# Nanobody variants against a Chlorovirus protein

The target is the PBCV-specific basic adaptor domain-containing protein from Chlorovirus.

Target sequence: MYQMAPQKKVSFANQHGKSLTQVKHIDREGRGMKIAPSTRKFKSVTVTPASLEQRRKLAKEQAKRQVIAAESEIKQIGIQQKKAKNVEKAATEMYSKAKKELAKAQASKKENKTALVNALSRTVSKSMGAINQLSKHQAKLNEIKQNSIVKLNIAKQHLNAQKRSG

Starting nanobody, numbered sequentially: QVQLVESGGGLVQPGGSLRLSCAASGRTFNNFEMNWVRQPPGKGLEWVSGIFLYNGSTTYADSVEGRFTIIRDNDKKMVYLQMTSLKTEDTAVYYCARTTYDDVEDDYEGQGTQVTVSS

Folding the sequences together gives this model.
């Protein structure tokens, strides 16, 4: 649970953002009356065996949550990719059918073909536009998925490091 | 400007095979669709086959489905039309054409390549 030492918003590389925002300085008894601001004392963190164990436990929990979050994101992106692929297939079929019918209508000598040609041309244009937007969306989904895979690999490396050290 | 150059036509007997080539130059080969169209003697243009650049799927006119195969090579900026089981009705000048996202009408600029299917 996350009520312990709060807050362990601290990674191993991050020394600030918690109750020990002070950098340790060497104090002298002589400056106690009016301390020169340049020697401002920061509260130091005493590292004990129990404190190290708590930090390792929190780091392990953070790595676990990062793995779960990345796996969830990859799964959700995969669902979106499948949906986008299905819509693309349908739009491609609509375009192909409309283009074939447009060619037939244009070759026709029927007097009333202009309305049909115009309607089919609109379908061709709309289908092509939809495919263009879907292609851009799929590229973005793939980019996000690759970034999530990188995050997953990093989180798994961190989790493996915590298991080894702990 | 896109430049399209067709080649590979010739005289062939019914049942024979030919492979047409279309070389694209100038612009990138990432347009929406590349197509083959043909013009039989004394007739208008007839769409034959297309390939979508974004996913590689192919389409065919009913008259050539099962006999013709459209193939793309993006690295070489080439599109091919592999024709088999040729019929006298396939005699035509064949052109390649592109459809872009900006324009629903096919553009073609080449001389075409003559295919003659005769006994």
């Amino acid at each position: 649970m996350y009520q312990m030492a709060p807050q362990k918003k601290v990674s191993f590389a991050n020394q600030h953002g918690k109750s020990l925002t002070q950098v340790k300085h060497i104090d002298r008894e002589g400056r106690g009356m009016k301390i020169a601001p340049s020697t401002r004392k920061f509260k130091s963190v005493t590292v004990t065996p129990a404190s190290l164990e708590q930090r390792r436990k929190l780091a392990k929990e953070q790595a676990k949550r990062q793995v779960i979050a990345a796996e969830s994101e990859i799964k959700q992106i995969g669902i979106q990719q499948k949906k986008a692929k299905n819509v693309e297939k349908a739009a491609t079929e609509m375009y192909s059918k409309a283009k074939k019918e447009l060619a037939k209508a244009q070759a026709s000598k029927k007097e009333n073909k202009t309305a049909l040609v115009n309607a089919l041309s609109r379908t061709v244009s709309k289908s092509m536009g939809a495919i263009n937007q879907l292609s851009k969306h799929q590229a973005k989904l793939n980019e996000i998925k690759q970034n999530s895979i990188v995050k997953l690999n990093i989180a798994k490396q961190h989790l493996n490091a915590q298991k080894r050290s702990g | 400007q896109v430049q399209l150059v067709e080649s590979g036509g010739g005289l062939v007997q019914p049942g024979g095979s030919l492979r047409l080539s279309c070389a694209a130059s100038g612009r990138t080969f990432n347009n929406f669709e590349m197509n083959w169209v043909r013009q039989p003697p004394g007739k208008g243009l007839e769409w034959v086959s297309g390939i979508f650049l974004y996913n590689g799927s192919t389409t065919y006119a009913d008259s050539v489905e099962g006999r013709f195969t459209i193939i793309r090579d993006n690295d070489k900026k080439m599109v091919y039309l592999q024709m088999t089981s040729l019929k006298t009705e396939d005699t035509a000048v064949y052109y390649c054409a592109r459809t872009t996202y900006d324009d629903v009408e096919d553009d073609y600029e080449g001389q075409g390549t003559q295919v003659t299917v005769s006994s």

Every structure and verdict here comes from computational prediction, not measurement.

## Step 1: L53W and D103S

Problem: Are L53W and D103S a good or bad idea for binding?

Solution: Bad idea; predicted binding drops. Neither original residue holds a steady target contact, and the variant cannot be placed reliably, so contacts don't explain the loss. The start remains the parent, the design we edit next.

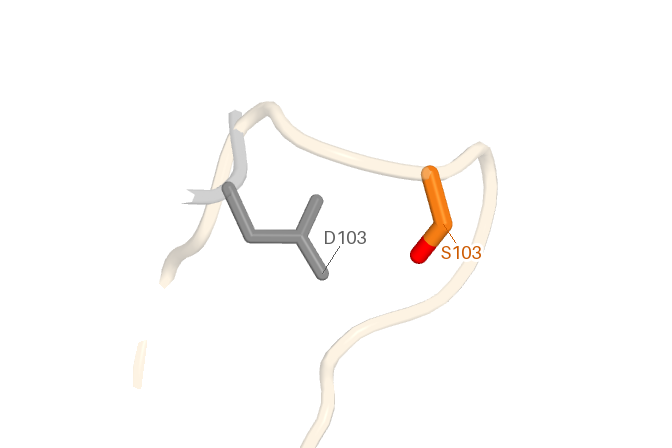
D103S on the parent's pose, with old side chains gray, new ones orange and target residues blue, though none is close enough to appear here. Only one of the repeated predictions is pictured each time, with dashes for its possible hydrogen bonds; the text follows the consensus of the predictions, so the two can differ.

## Step 2: F32V and T100I

Problem: Would the nanobody bind better or worse after F32V and T100I?

Solution: Worse, the prediction says. Binder F32 nestles against target Y95, M128 and I131, while binder T100 grazes M128. Valine may be too small for that hydrophobic patch, but the new pose is uncertain and either replacement could be responsible. Neither is kept.

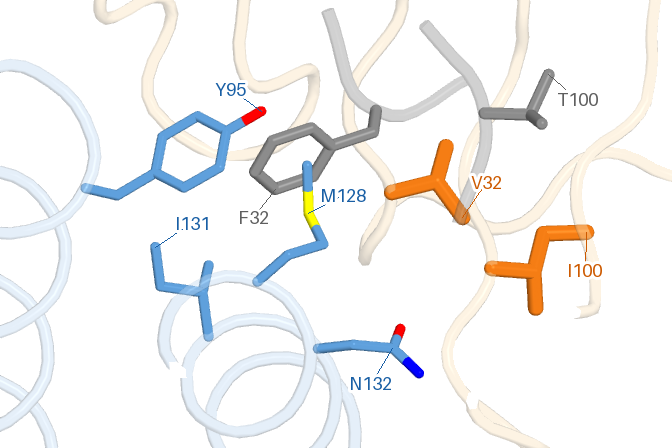
F32V and T100I beside target Y95, M128, I131 and N132.

## Step 3: F32Y

Problem: Does F32Y help, hurt or make no difference?

Solution: It hurts predicted binding, so F32 stays. Tyrosine adds only a hydroxyl to the ring lying against target Y95, M128 and I131, yet no dependable pose emerges. The patch may lack room or a hydrogen-bond partner for that polar group.

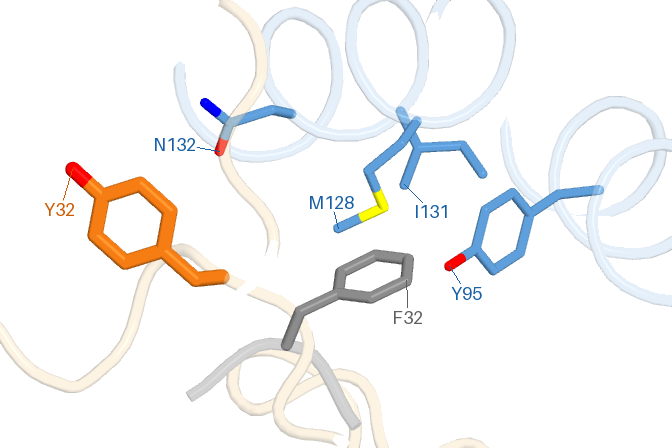
F32Y beside target Y95, M128, I131 and N132.

## Step 4: E33Q and F52N

Problem: E33Q with F52N: good idea or bad?

Solution: Bad; modelled affinity falls, and the parent stands. Binder E33 hydrogen-bonds to target Y95 and forms a salt bridge with K99, while binder F52 rests on target T92 and Y95. The new contacts are unresolved, but losing the charge, the ring or both plausibly explains the drop.

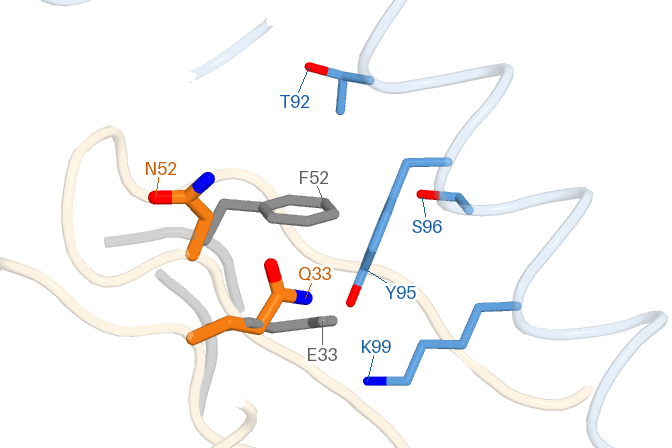
E33Q and F52N on the parent's pose, with target T92, Y95, S96 and K99.

## Step 5: L53V, E105D and D106F

Problem: Would the nanobody bind more or less tightly with L53V, E105D and D106F?

Solution: Less tightly, as computed, so all three are dropped. Of the original residues, only D106 reaches the target, brushing its K99. Removing a negative charge near that lysine might matter, but with three replacements and no clear pose, the cause stays open.

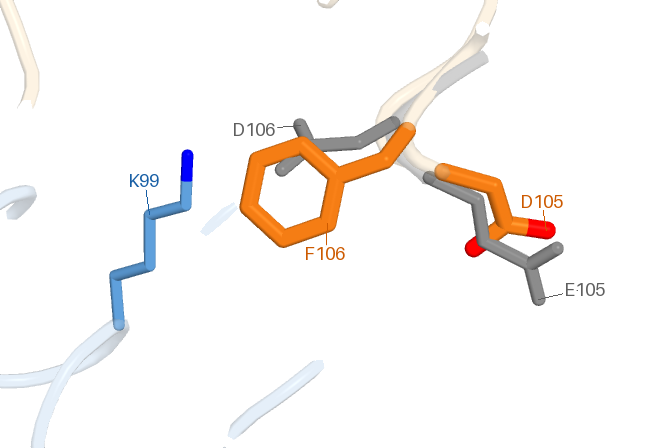
D106F and E105D on the parent's pose, with target K99.

## Step 6: Y101P

Problem: How does Y101P rate: helpful, harmful or neutral?

Solution: Harmful to predicted binding, so Y101 stays. This binder tyrosine lies against target M128 and N132. Proline's placement is uncertain, but it probably covers less surface and may bend the loop unfavorably.

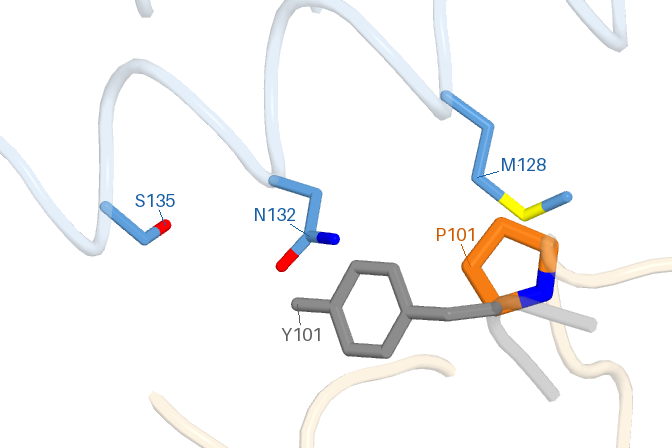
Y101P on the parent's pose, with target M128, N132 and S135.

## Step 7: F32I and F52M

Problem: Is pairing F32I with F52M a good or bad idea?

Solution: Bad; binding is expected to weaken, and the parent is unchanged. Both binder rings press on target Y95 and nearby residues, whereas the variant finds no convincing pose. Both replacements are hydrophobic, which suggests that shape also matters at one or both positions.

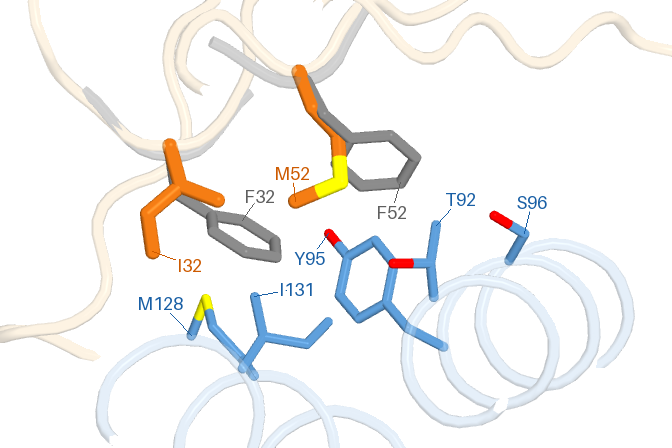
F52M and F32I on the parent's pose, with target T92, Y95, S96, M128 and I131.

## Step 8: V104T

Problem: After V104T, would the nanobody bind better or worse?

Solution: Worse, by prediction, so V104 stays. It sits against target V124, S125 and M128. Threonine swaps a methyl for a hydroxyl, probably a poor match for this largely nonpolar spot, though its own contacts cannot be assigned.

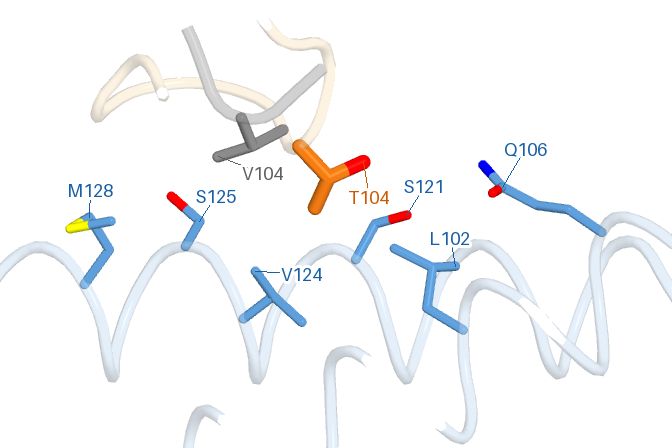
V104T among target L102, Q106, S121, V124, S125 and M128.

## Step 9: F29S and D103S

Problem: Do F29S and D103S help, hurt or change nothing?

Solution: They help predicted binding, and this variant becomes the parent. Binder position 29 has no stable contact before or after, while 103 gains a glancing touch on target M128. The pose shifts: binder E33 and N35 lose their bonds to target K99, and binder W47 leaves target K100. These contacts don't explain the gain, and neither replacement can take sole credit.

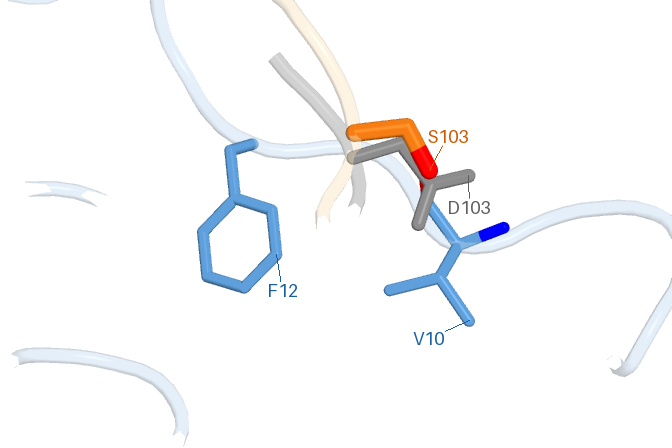
D103S with the old binder laid onto the new pose, beside target V10 and F12.

## Step 10: F52L, D102Y and S103F

Problem: F52L, D102Y and S103F together: good idea or bad?

Solution: Good idea; predicted affinity rises, giving a new parent. Binder L52 keeps target Y95 but gives up T92. Binder Y102 gains a hydrogen bond to target N132, and binder F103, like the serine, only skims target M128.

The pose moves again, restoring the bonds from binder E33 and N35 to target K99 and settling E33 against Y95. This reseating may contribute, though no replacement is isolated here.

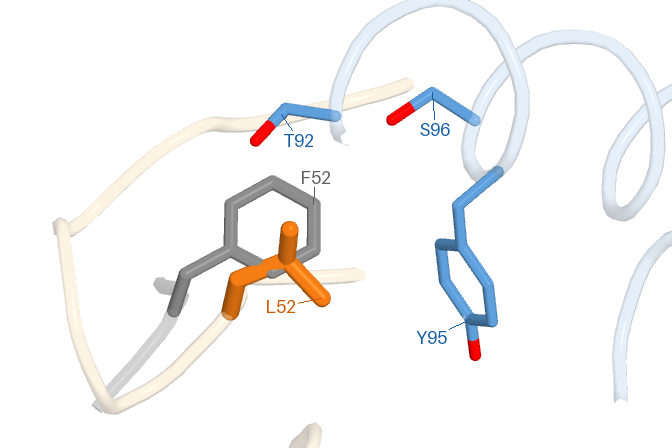
F52L beside target T92, Y95 and S96.

## Step 11: F32I, T100R and V104D

Problem: Better or worse after F32I, T100R and V104D?

Solution: Far worse in the prediction; the parent stays. The variant, which has no trustworthy pose, loses the F32 ring. It also adds charges where binder T100 grazes target M128 and binder V104 meets target V124 and S125. Burying charge on this mostly nonpolar surface is probably costly, but the three effects cannot be separated.

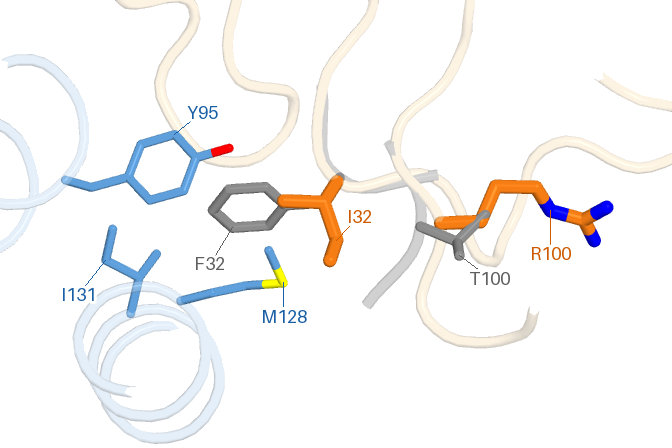
F32I and T100R on the parent's pose, with target Y95, M128 and I131.

## Step 12: Y102D

Problem: Is Y102D helpful, harmful or neutral?

Solution: Neutral; predicted binding holds about steady, and the parent keeps Y102. Aspartate loses the hydrogen bond to target N132 and makes no lasting contact instead. That bond seems dispensable, suggesting that step 10 owes more to F52L, S103F or both.

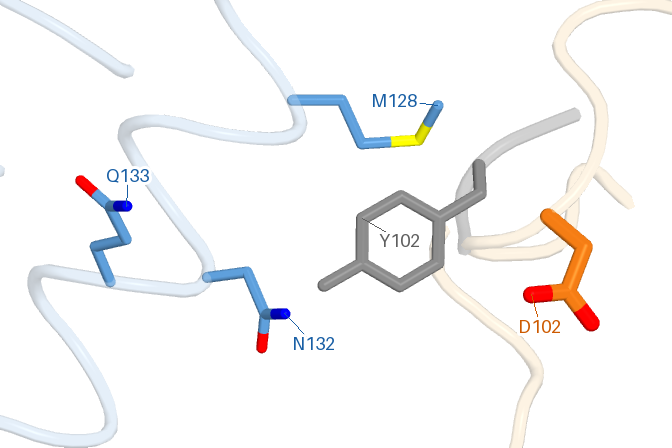
Y102D beside target M128, N132 and Q133.

## Step 13: T59D and Y102T

Problem: Are T59D and Y102T a good or bad idea?

Solution: Bad; computed binding drops, and neither is kept. Binder T59 hydrogen-bonds to target S96 and fits against S96 and K100; D59 trades this for a salt bridge to K100. Binder T102 loses the bond to target N132. As the pose shifts, binder W47, N55 and D62 lose contacts with target A103, T92 and K100, respectively. Given step 12, T59D is the likelier cause, though it is not tested alone.

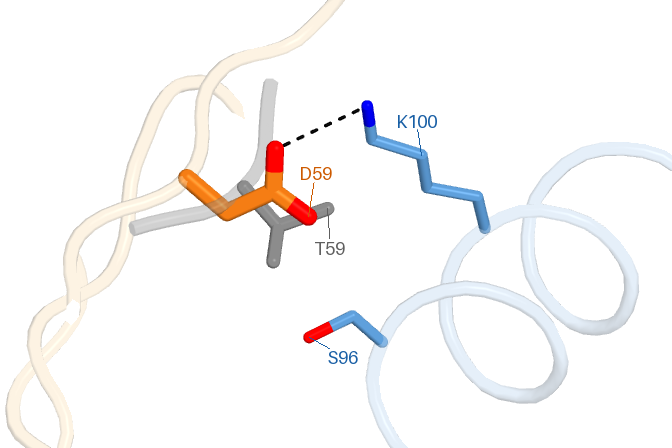
T59D beside target S96 and K100.

## Step 14: L52I

Problem: Would the nanobody bind better or worse after L52I?

Solution: Better, according to the prediction, and I52 joins the parent. Both isomers lean on target Y95, so the contacts alone don't explain the gain. Isoleucine branches closer to the backbone, which may suit the shifted pose that comes with it.

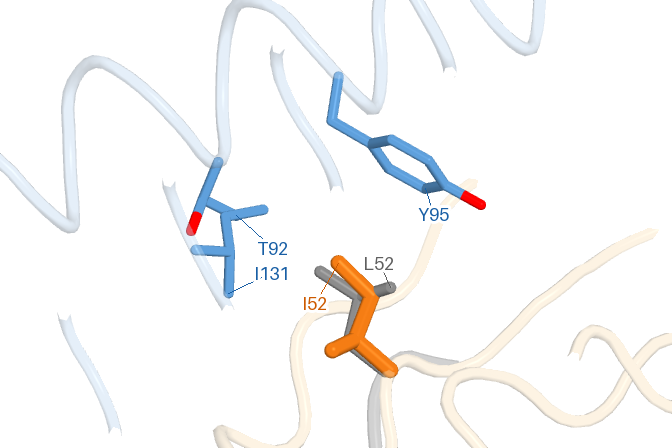
L52I beside target T92, Y95 and I131.

## Step 15: F32R, I52F and F103W

Problem: Do F32R, I52F and F103W help, hurt or leave binding alone?

Solution: They hurt predicted binding badly, leaving no reliable pose, and the parent stands. Arginine brings charge to the hydrophobic patch of target Y95, M128 and I131, a plausible cause. The larger side chains at binder 52, beside target Y95, and 103, near target M128, could also contribute.

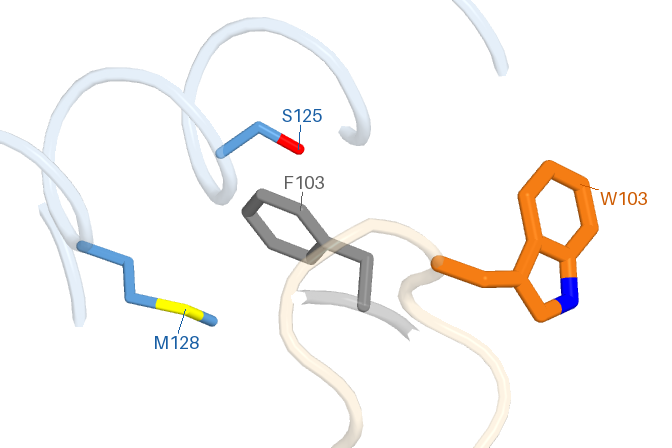
F103W on the parent's pose, with target S125 and M128.

## What this target wants

The best design comes from step 14 and differs from the start by F29S, F52I, D102Y and D103F. Its predicted binding is far better, with moderate confidence in the interface.

Final sequence: QVQLVESGGGLVQPGGSLRLSCAASGRTSNNFEMNWVRQPPGKGLEWVSGIILYNGSTTYADSVEGRFTIIRDNDKKMVYLQMTSLKTEDTAVYYCARTTYYFVEDDYEGQGTQVTVSS

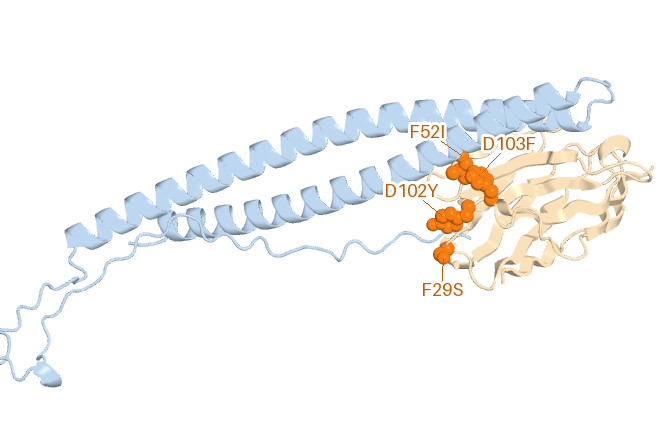
The final complex, with the target pale blue, the binder pale orange and side chains that differ from the start as orange spheres.

The predictions favor a hydrophobic center on the target's helices. Binder F32 covers target Y95, M128 and I131, and every variant replacing it fares worse. At binder 52, also against Y95, isoleucine beats leucine. Tyrosines at binder 54 and 101 extend the packing to target E88, I131, N132 and S135.

Around that center, the modelled interface is polar. Binder E33 and N35 engage target K99, while binder Y54 and N55 hydrogen-bond to target E88. Target K100 meets the binder's aromatic W47, small polar T59, Y60 backbone and acidic D62 and E65.

The predictions argue against an added hydroxyl at binder 32, proline at 101 and threonine at 104. Less directly, from combined replacements, they discourage charges at 32, 100 and 104, neutralizing E33, and trading the fit of T59 for another salt bridge.